# Fitting a minibinder to a Panacea domain

The target, an antitoxin SocA-like Panacea domain-containing protein from an Atribacteria bacterium, posed a mixed chemical problem. Its site set aromatic rings among acidic and basic side chains, so a binder had to cover nonpolar surface while accommodating charges of both signs.

Target sequence: MKAINVAKYFLYKANQDGDLITNLKMQKLLYYAQAWYLVNFDKPLFEDQIFAWDFGPVVKNVYDKYKKYRYTPIILEENFERNIKKIDKEDKKYLDEFYDQFINYSAHDLVDLSHREAPWKKSYKTRTQIIGIDLMKDFYTKLYGQSIKK

Starting 92-residue minibinder: GPMEGHVGRPTEAQMREVLKYRFAEAADNPDSEDEFNPALQAAEYWMEYIKLTGASADGALDALREIRAGLDPELTELVDLADEFIADFEAL

Modelled complex:
Amino acid sequence: MKAINVAKYFLYKANQDGDLITNLKMQKLLYYAQAWYLVNFDKPLFEDQIFAWDFGPVVKNVYDKYKKYRYTPIILEENFERNIKKIDKEDKKYLDEFYDQFINYSAHDLVDLSHREAPWKKSYKTRTQIIGIDLMKDFYTKLYGQSIKK
Amino acid sequence: GPMEGHVGRPTEAQMREVLKYRFAEAADNPDSEDEFNPALQAAEYWMEYIKLTGASADGALDALREIRAGLDPELTELVDLADEFIADFEAL
């Protein structure tokens, strides 16, 4: 999928639930949606690049789309139904389960979490600040494997 | 960058350091399309933090007023950005 369409799906879910999503929170949701998808499906949910910025991971092309909202909640566009019909059933099921688990974390909780993890820490100090898919998959596969063990 | 080596949730001192650093960087590079994104994000992060936690806006206002006082007045776009955030934090 394209990351912007994942973002619009999360805005659709938030609108139905009465939740509000700022640009800061959207970036963290996209990052962890990718991280969890890599663990479960061994392939990326989206191909958009993720960057390690001061306040955690950012999908820059989505950030640029929504930066006009600044710190206020993002407004869902009127054409959201066209985007939903392009999403297959398995990905919708994944996105629904992901959303239910992560929507209740604040953006600041997710910034805190990402700042403790190697993908952000290692990438932040590089020239490009790109968080690579292989680095994410390696880290989150090991992390989730440890969480499953007793 | 200013967050290198930091772990976990940014403190108010770290938010101040990032805000000052990124406004200074934007002032040194005023013609780039993306030069203001880091300064914008730093102010937005602090605003959302205050709204979430009920923390005082005094630290953010002190930082922004210090930054604003040091800005070259010919950097009108950056001056306007600082003034807009000062007004936003004053309204909290």
């Amino acid at each position: 999928m394209k990351a912007i369409n994942v973002a619009k799906y999360f805005l659709y879910k938030a609108n139905q639930d009465g939740d509000l999503i700022t640009n800061l929170k959207m970036q963290k949701l996209l990052y962890y949606a990718q991280a969890w998808y890599l663990v479960n499906f061994d392939k990326p949910l989206f191909e958009d690049q993720i960057f390690a910025w001061d306040f955690g991971p950012v999908v820059k092309n989505v950030y640029d789309k929504y930066k006009k909202y600044r710190y206020t909640p993002i407004i869902l566009e009127e054409n959201f139904e066209r985007n939903i019909k392009k999403i297959d059933k398995e990905d919708k099921k994944y996105l629904d389960e992901f959303y239910d688990q992560f929507i209740n974390y604040s953006a600041h909780d997710l910034v805190d979490l990402s700042h403790r993890e190697a993908p952000w820490k290692k990438s932040y100090k590089t020239r490009t600040q790109i968080i690579g898919i292989d680095l994410m998959k390696d880290f989150y596969t090991k992390l989730y494997g440890q969480s499953i063990k007793k | 960058g200013p967050m290198e080596g930091h772990v976990g949730r940014p403190t108010e001192a770290q938010m101040r350091e990032v805000l000052k650093y990124r406004f200074a960087e934007a002032a040194d590079n005023p013609d780039s399309e993306d030069e203001f994104n880091p300064a914008l994000q730093a102010a937005e992060y602090w605003m959302e933090y205050i709204k979430l936690t009920g923390a005082s806006a005094d630290g953010a206002l002190d930082a922004l007023r210090e930054i604003r006082a040091g800005l070259d007045p010919e950097l009108t776009e950056l001056v306007d950005l600082a003034d807009e955030f000062i007004a936003d934090f004053e309204a909290l």

All structures and binding effects were computed with a model, and none was measured. Each mutant was made from, and compared with, the best design so far. Below, positions belong to the binder, and residues written like F55 belong to the target.

## 1. Positions 22 and 44

R to Y at position 22, in helix 1, replaced a salt bridge to D54. E to Q at position 44, in helix 2, neutralized an acid lying against R70. This was predicted to be a far poorer binder than the start. The tyrosine hydrogen-bonded to D54, and the glutamine to the R70 backbone. Neutral bonds probably substituted poorly for charge attraction.

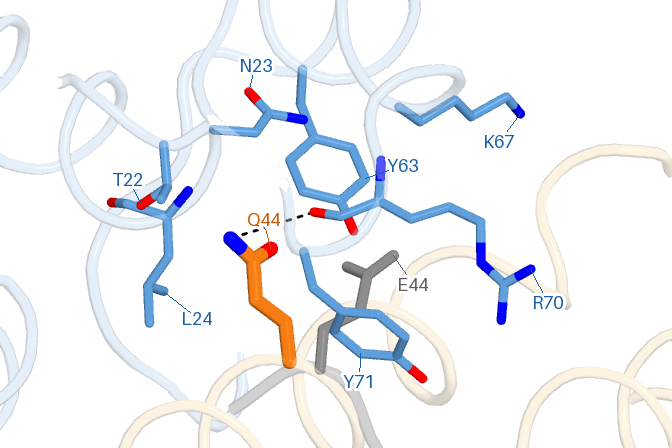
E to Q at position 44 near L24, R70 and Y71, with the old side chain gray, the new orange and target residues blue. Here and below, any dashes link polar atoms that lie close in one sampled model; the discussion ignores those that don't recur across predictions.

## 2. Positions 3 and 40

M to V at position 3 changed a loop residue touching D54, W120 and Y124, while L to Y at position 40, in helix 2, changed one grazing Y63 and R70. With these introduced, predicted binding declined. Valine kept methionine's partners and tyrosine reached K67 and R70. Position 85 lost Y71, but the contacts offered no clear explanation.

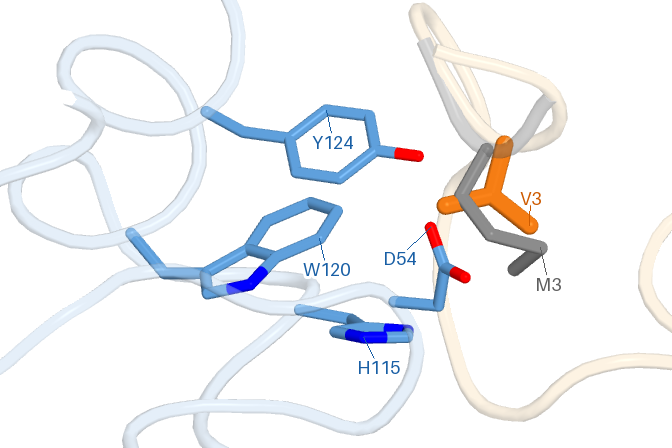
M to V at position 3, with D54, W120 and Y124.

## 3. Positions 41 and 52

In helix 2, Q to E at position 41, against W53 and F55, accompanied L to R at position 52, against H108. The model flagged an affinity gain, and both mutations were carried forward. Arginine added a hydrogen bond to H108, while glutamate kept its aromatic neighbours despite the like charge of nearby D54. The new bond may have helped, though neither mutation was tested alone.

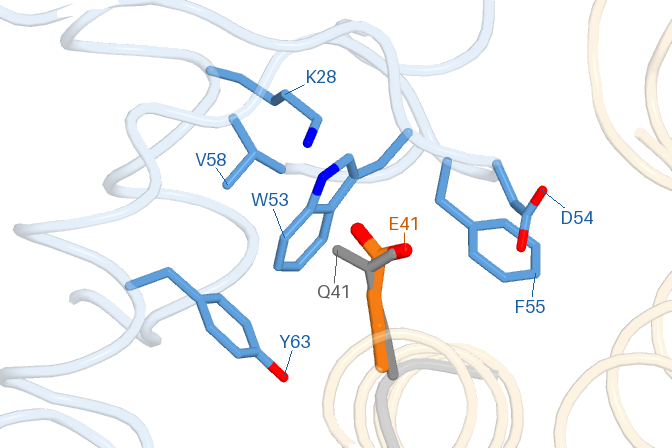
Q to E at position 41, with W53, D54 and F55.

## 4. Positions 45 and 52

Y to F at position 45 removed the hydroxyl from a helix 2 ring contacting L24, F55, H108 and V111. R to H at position 52 replaced the arginine bonded to H108. The mutant was modelled as a poorer binder. Phenylalanine kept all four neighbours, but histidine touched H108 without hydrogen bonding. Either that bond or the hydroxyl may have mattered.

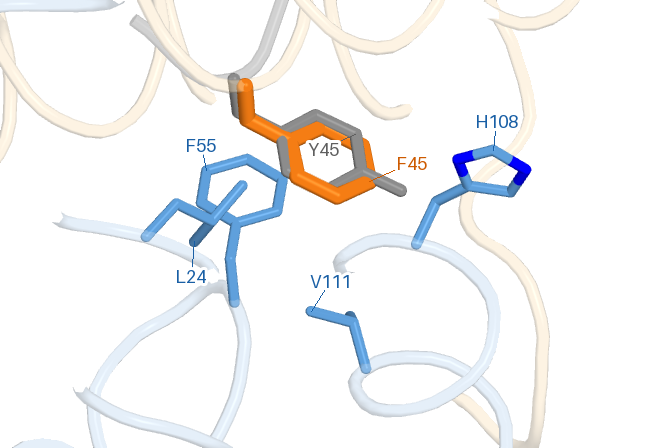
Y to F at position 45, with L24, F55, H108 and V111.

## 5. Positions 41 and 45

E to Y at position 41 added a ring beside W53 and F55, while Y to V at position 45 removed the one spanning L24 to V111. Predicted binding held steady, and the pair was not kept. The new tyrosine also reached L24, V58 and Y63 and hydrogen-bonded to K28, whereas valine gave up packing against H108 and V111. Gain and loss may have cancelled.

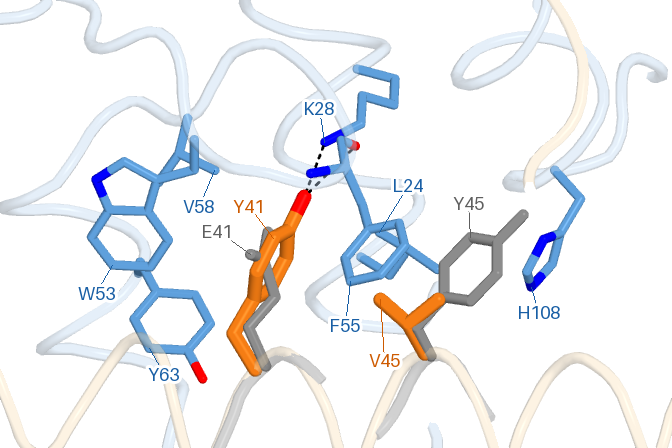
E to Y at position 41 and Y to V at position 45, with L24, K28, F55 and Y63.

## 6. Positions 22 and 85

R to Y at position 22 again replaced the D54 salt bridge, now with F to M at position 85, where helix 4 met R70 and Y71. The model signalled a large affinity loss. Tyrosine hydrogen-bonded to D54, and methionine retained only Y71. Two large declines sharing one mutation suggested that the positive charge mattered.

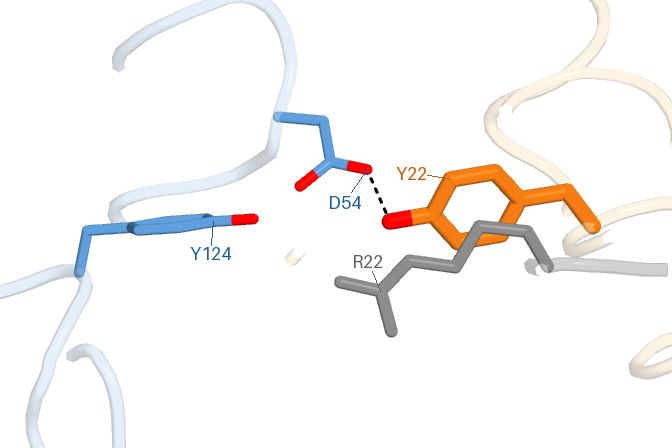
R to Y at position 22, with D54 and Y124.

## 7. Positions 8 and 48

G to D at position 8 altered a loop residue whose backbone bonded to H115. E to K at position 48 reversed a helix 2 charge contacting T22, L24 and Y71. A much poorer binder was predicted. No reliable bound arrangement emerged, so crowding in the loop or a broken T22 hydrogen bond remained conjecture.

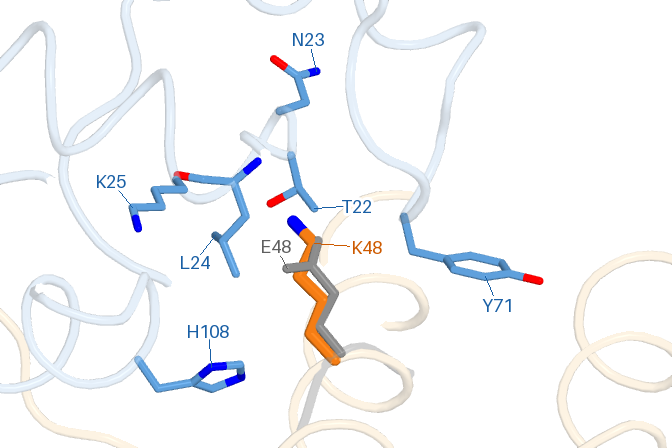
E to K at position 48, laid onto the earlier design's pose, with T22, L24 and Y71.

## 8. Positions 41 and 85

E to D at position 41 shortened the acid against W53 and F55, and F to L at position 85 removed the ring against R70 and Y71. With both introduced, computed binding fell. Aspartate kept only W53, and leucine merely brushed R70. The smaller side chains probably covered too little aromatic surface.

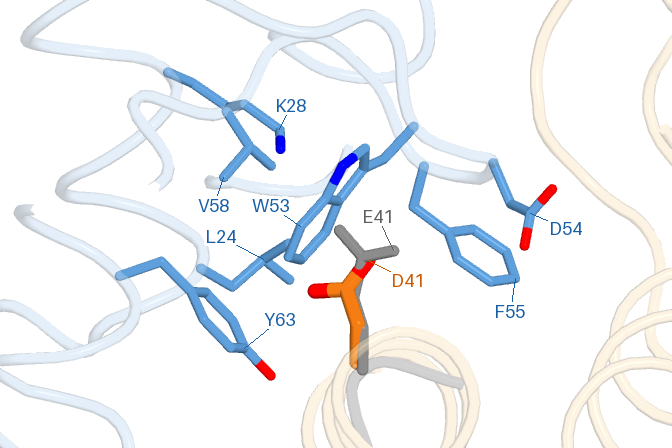
E to D at position 41, with W53, D54 and F55.

## 9. Positions 37 and 41

N to R at position 37, in helix 2, replaced hydrogen bonds to D64 and K67, while E to W at position 41 added bulk beside W53 and F55. The prediction was a steep affinity loss. Arginine formed a salt bridge with D54 and tryptophan reached L24, V58 and Y63, but the binder shifted and position 3 lost several contacts. Local gains apparently came at the loop's expense.

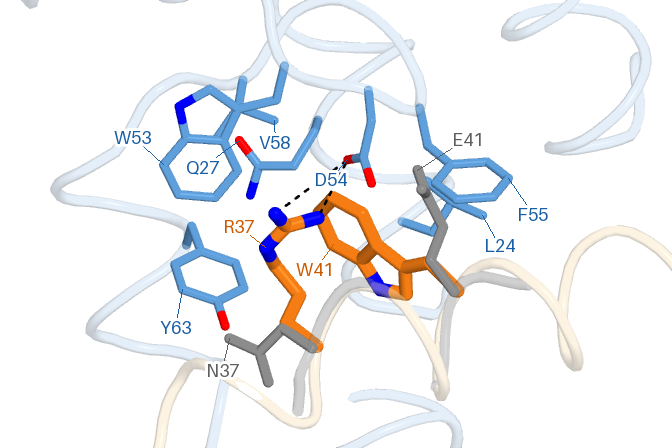
N to R at position 37 and E to W at position 41, with W53, D54, F55 and Y63, the old binder laid onto the new pose.

## 10. Positions 9 and 84

R to V at position 9 removed the loop's salt bridges to D109 and D112. E to W at position 84 enlarged a helix 4 residue skimming R70. The mutant was predicted to be on par with the best design so far and was not kept. Valine scarcely reached D112 and neighbouring loop contacts disappeared, but tryptophan lay against R70, possibly compensating.

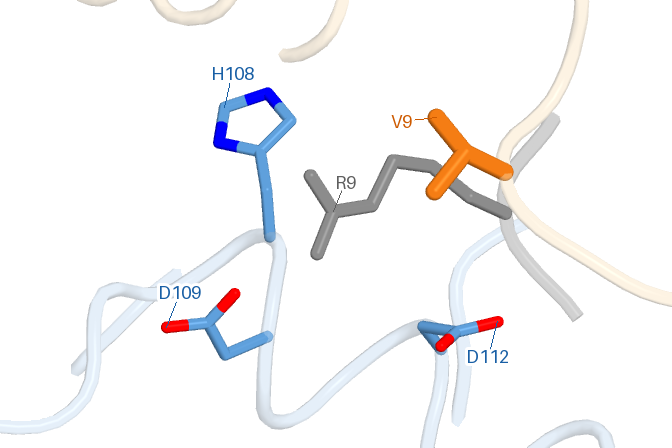
R to V at position 9, with H108, D109 and D112.

## 11. Positions 9 and 42

R to K at position 9 changed the partner of D109 and D112, and A to G at position 42 removed a methyl resting on F55. Modelled binding weakened. Lysine made neither salt bridge, and glycine hardly met F55. Glycine may also have destabilized helix 2.

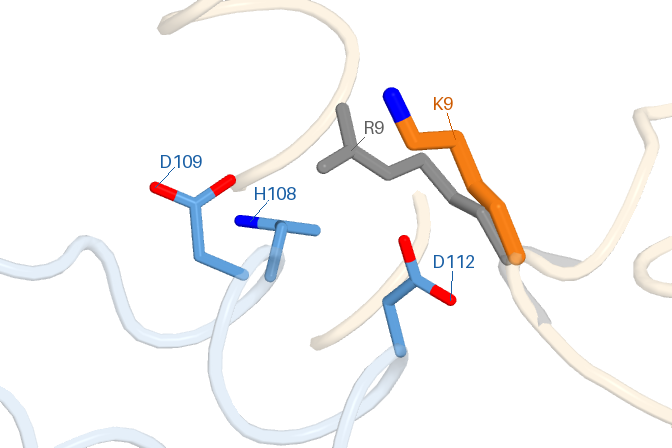
R to K at position 9, with H108, D109 and D112.

## 12. Positions 34 and 85

D to Q at position 34, in helix 2, replaced a salt bridge to K60, while F to E at position 85 replaced the ring on R70 and Y71. The model flagged an affinity loss. Glutamine only grazed K60, and glutamate paired with R70 but left Y71. The new salt bridge apparently could not repay those losses.

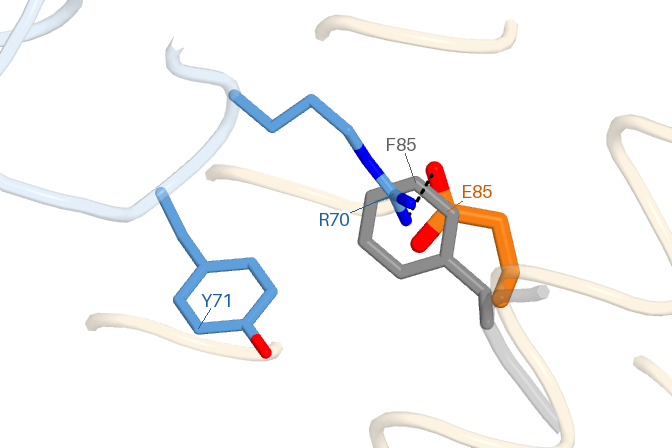
F to E at position 85, with R70 and Y71.

## 13. Positions 22 and 33

R to K at position 22 conserved the charge facing D54, and E to Q at position 33 neutralized a helix 2 acid near D64. Predicted binding matched the best design so far, which stayed in place. Lysine preserved the salt bridge and glutamine hydrogen-bonded to K67. Set against the tyrosine mutants, this suggested that either positive residue could serve D54.

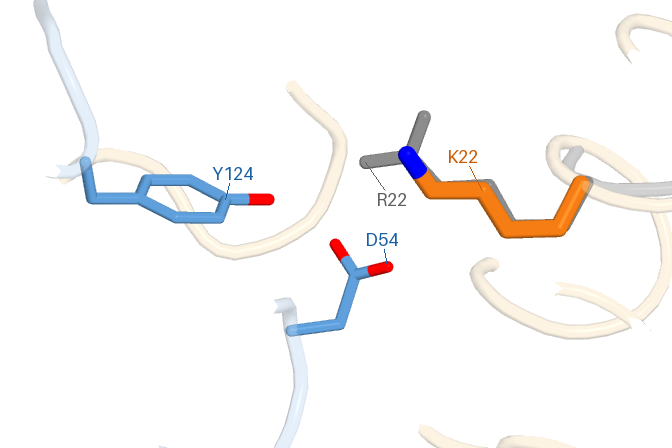
R to K at position 22, with D54 and Y124.

## 14. Positions 44 and 45

E to A at position 44 trimmed a residue contacting Y63 and R70, and Y to I at position 45 replaced the ring among L24, F55, H108 and V111. With these introduced, predicted binding dropped sharply. The binder could not be placed confidently, leaving no contacts to explain it. Unlike mutant 5, this one supplied no replacement ring at position 41, which may have mattered.

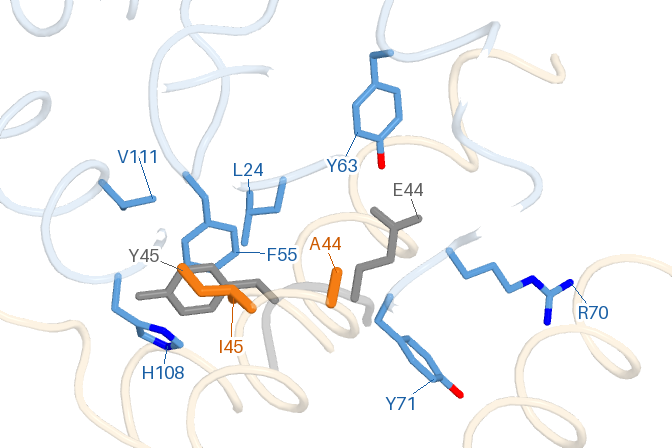
E to A at position 44 and Y to I at position 45, with F55, Y63, R70 and H108.

## 15. Positions 9 and 40

R to Q at position 9 removed the charge facing D109 and D112, while L to Y at position 40 changed a residue now resting on Y63 and K67. The calculation pointed to an affinity loss. Glutamine touched only D112, nearby loop contacts vanished, and tyrosine traded Y63 for R70. Its presence in mutant 2 as well cast suspicion on the tyrosine.

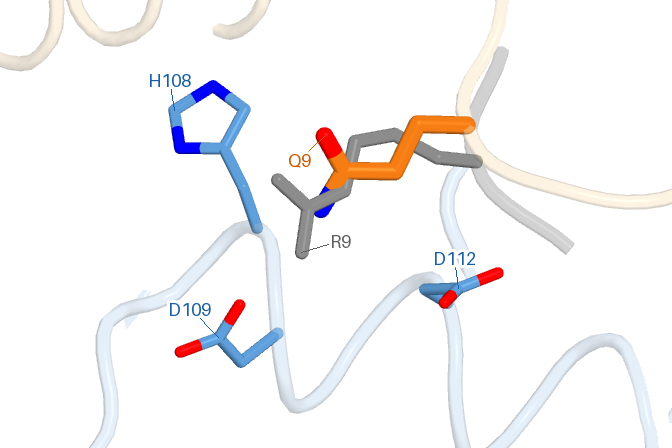
R to Q at position 9, with H108, D109 and D112.

## 16. Positions 4 and 42

E to P at position 4 altered the loop along Y124 and K125, and A to F at position 42 enlarged the side chain against F55. This was computed to be a far poorer binder, with no dependable placement. Proline may have constrained the loop, or phenylalanine may have lacked room.

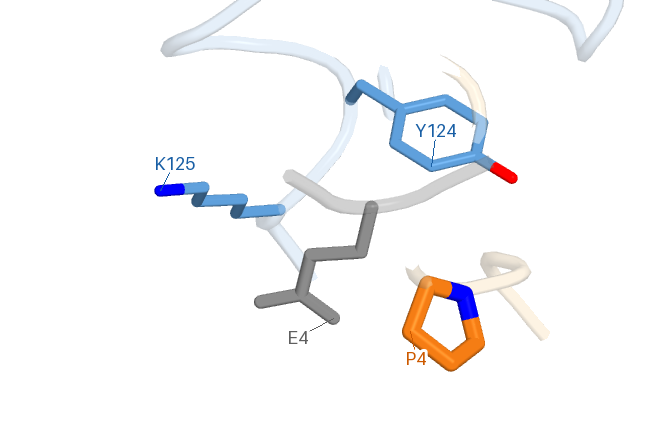
E to P at position 4, with Y124 and K125.

## 17. Positions 9 and 40

R to Y at position 9 replaced the bridges to D109 and D112, and L to H at position 40 replaced the leucine on Y63 and K67. Predicted binding declined. Tyrosine hydrogen-bonded to D109, but adjacent loop contacts were lost and histidine scarcely met Y63. Since mutant 10 tolerated similar loop losses, removing leucine was a plausible cause.

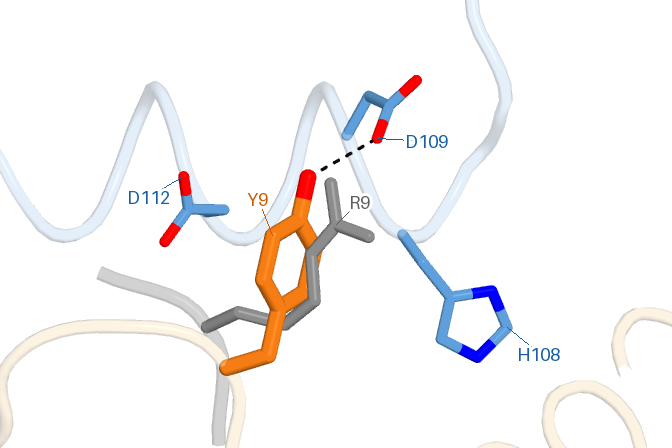
R to Y at position 9, with H108, D109 and D112.

## 18. Positions 3 and 38

M to L at position 3 changed the loop residue on D54, W120 and Y124, while P to Q at position 38 replaced a helix 2 proline brushing D54. The model flagged an affinity gain, and both mutations were kept. Leucine retained D54 and Y124, glutamine lay against W53, and position 37 gained a backbone hydrogen bond with Y63. Added packing or a more regular helix may have helped, though the mutations were not separated.

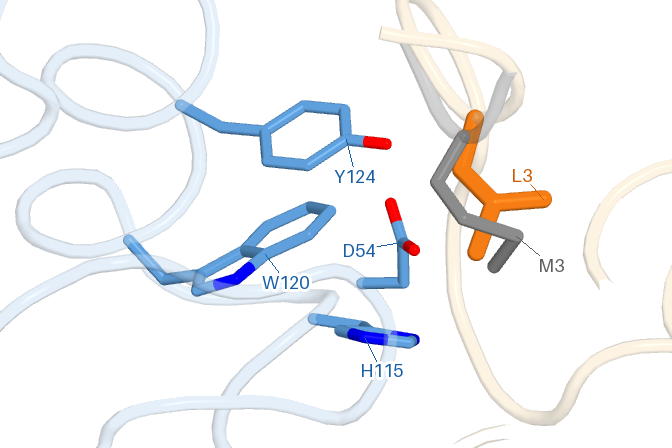
M to L at position 3, with D54, W120 and Y124.

## The resulting design

Mutant 18 was the best predicted binder overall. It carried M to L at position 3, P to Q at position 38, Q to E at position 41 and L to R at position 52.

Final sequence: GPLEGHVGRPTEAQMREVLKYRFAEAADNPDSEDEFNQALEAAEYWMEYIKRTGASADGALDALREIRAGLDPELTELVDLADEFIADFEAL

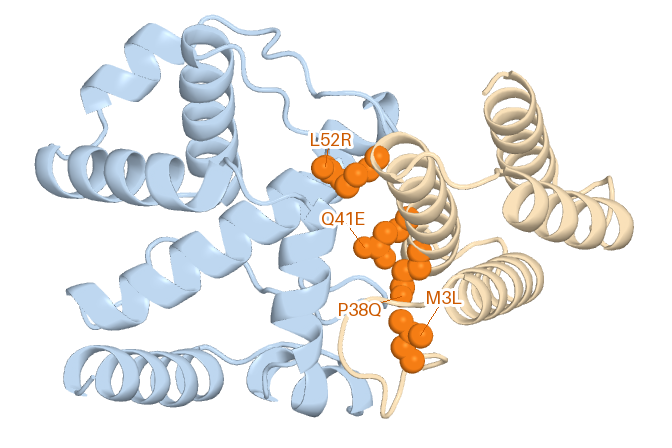
The final complex, with the target pale blue, the binder pale orange and side chains that differ from the start as orange spheres.

## What this target wanted

Helix 2 carried most of the modelled interface, flanked by the N-terminal loop and helices 1 and 4. Because mutations came in pairs, preferences at single positions remained inferences.

Over the target's aromatic surface, the predictions favored leucine at position 40, alanine at 42, tyrosine at 45 and phenylalanine at 85. Around it, they favored a positive residue at position 22 facing D54, and acids at 34, 44 and 48 facing K60, R70 and T22. Glutamate at 41 with arginine at 52, and leucine at 3 with glutamine at 38, were favored as pairs. Arginine at 9 was replaced without predicted cost only alongside tryptophan at 84.

The predictions argued against leaving D54 without its positive partner, shrinking side chains over F55 or Y71 without compensation, and adding bulk at position 42 or at 37 and 41 together.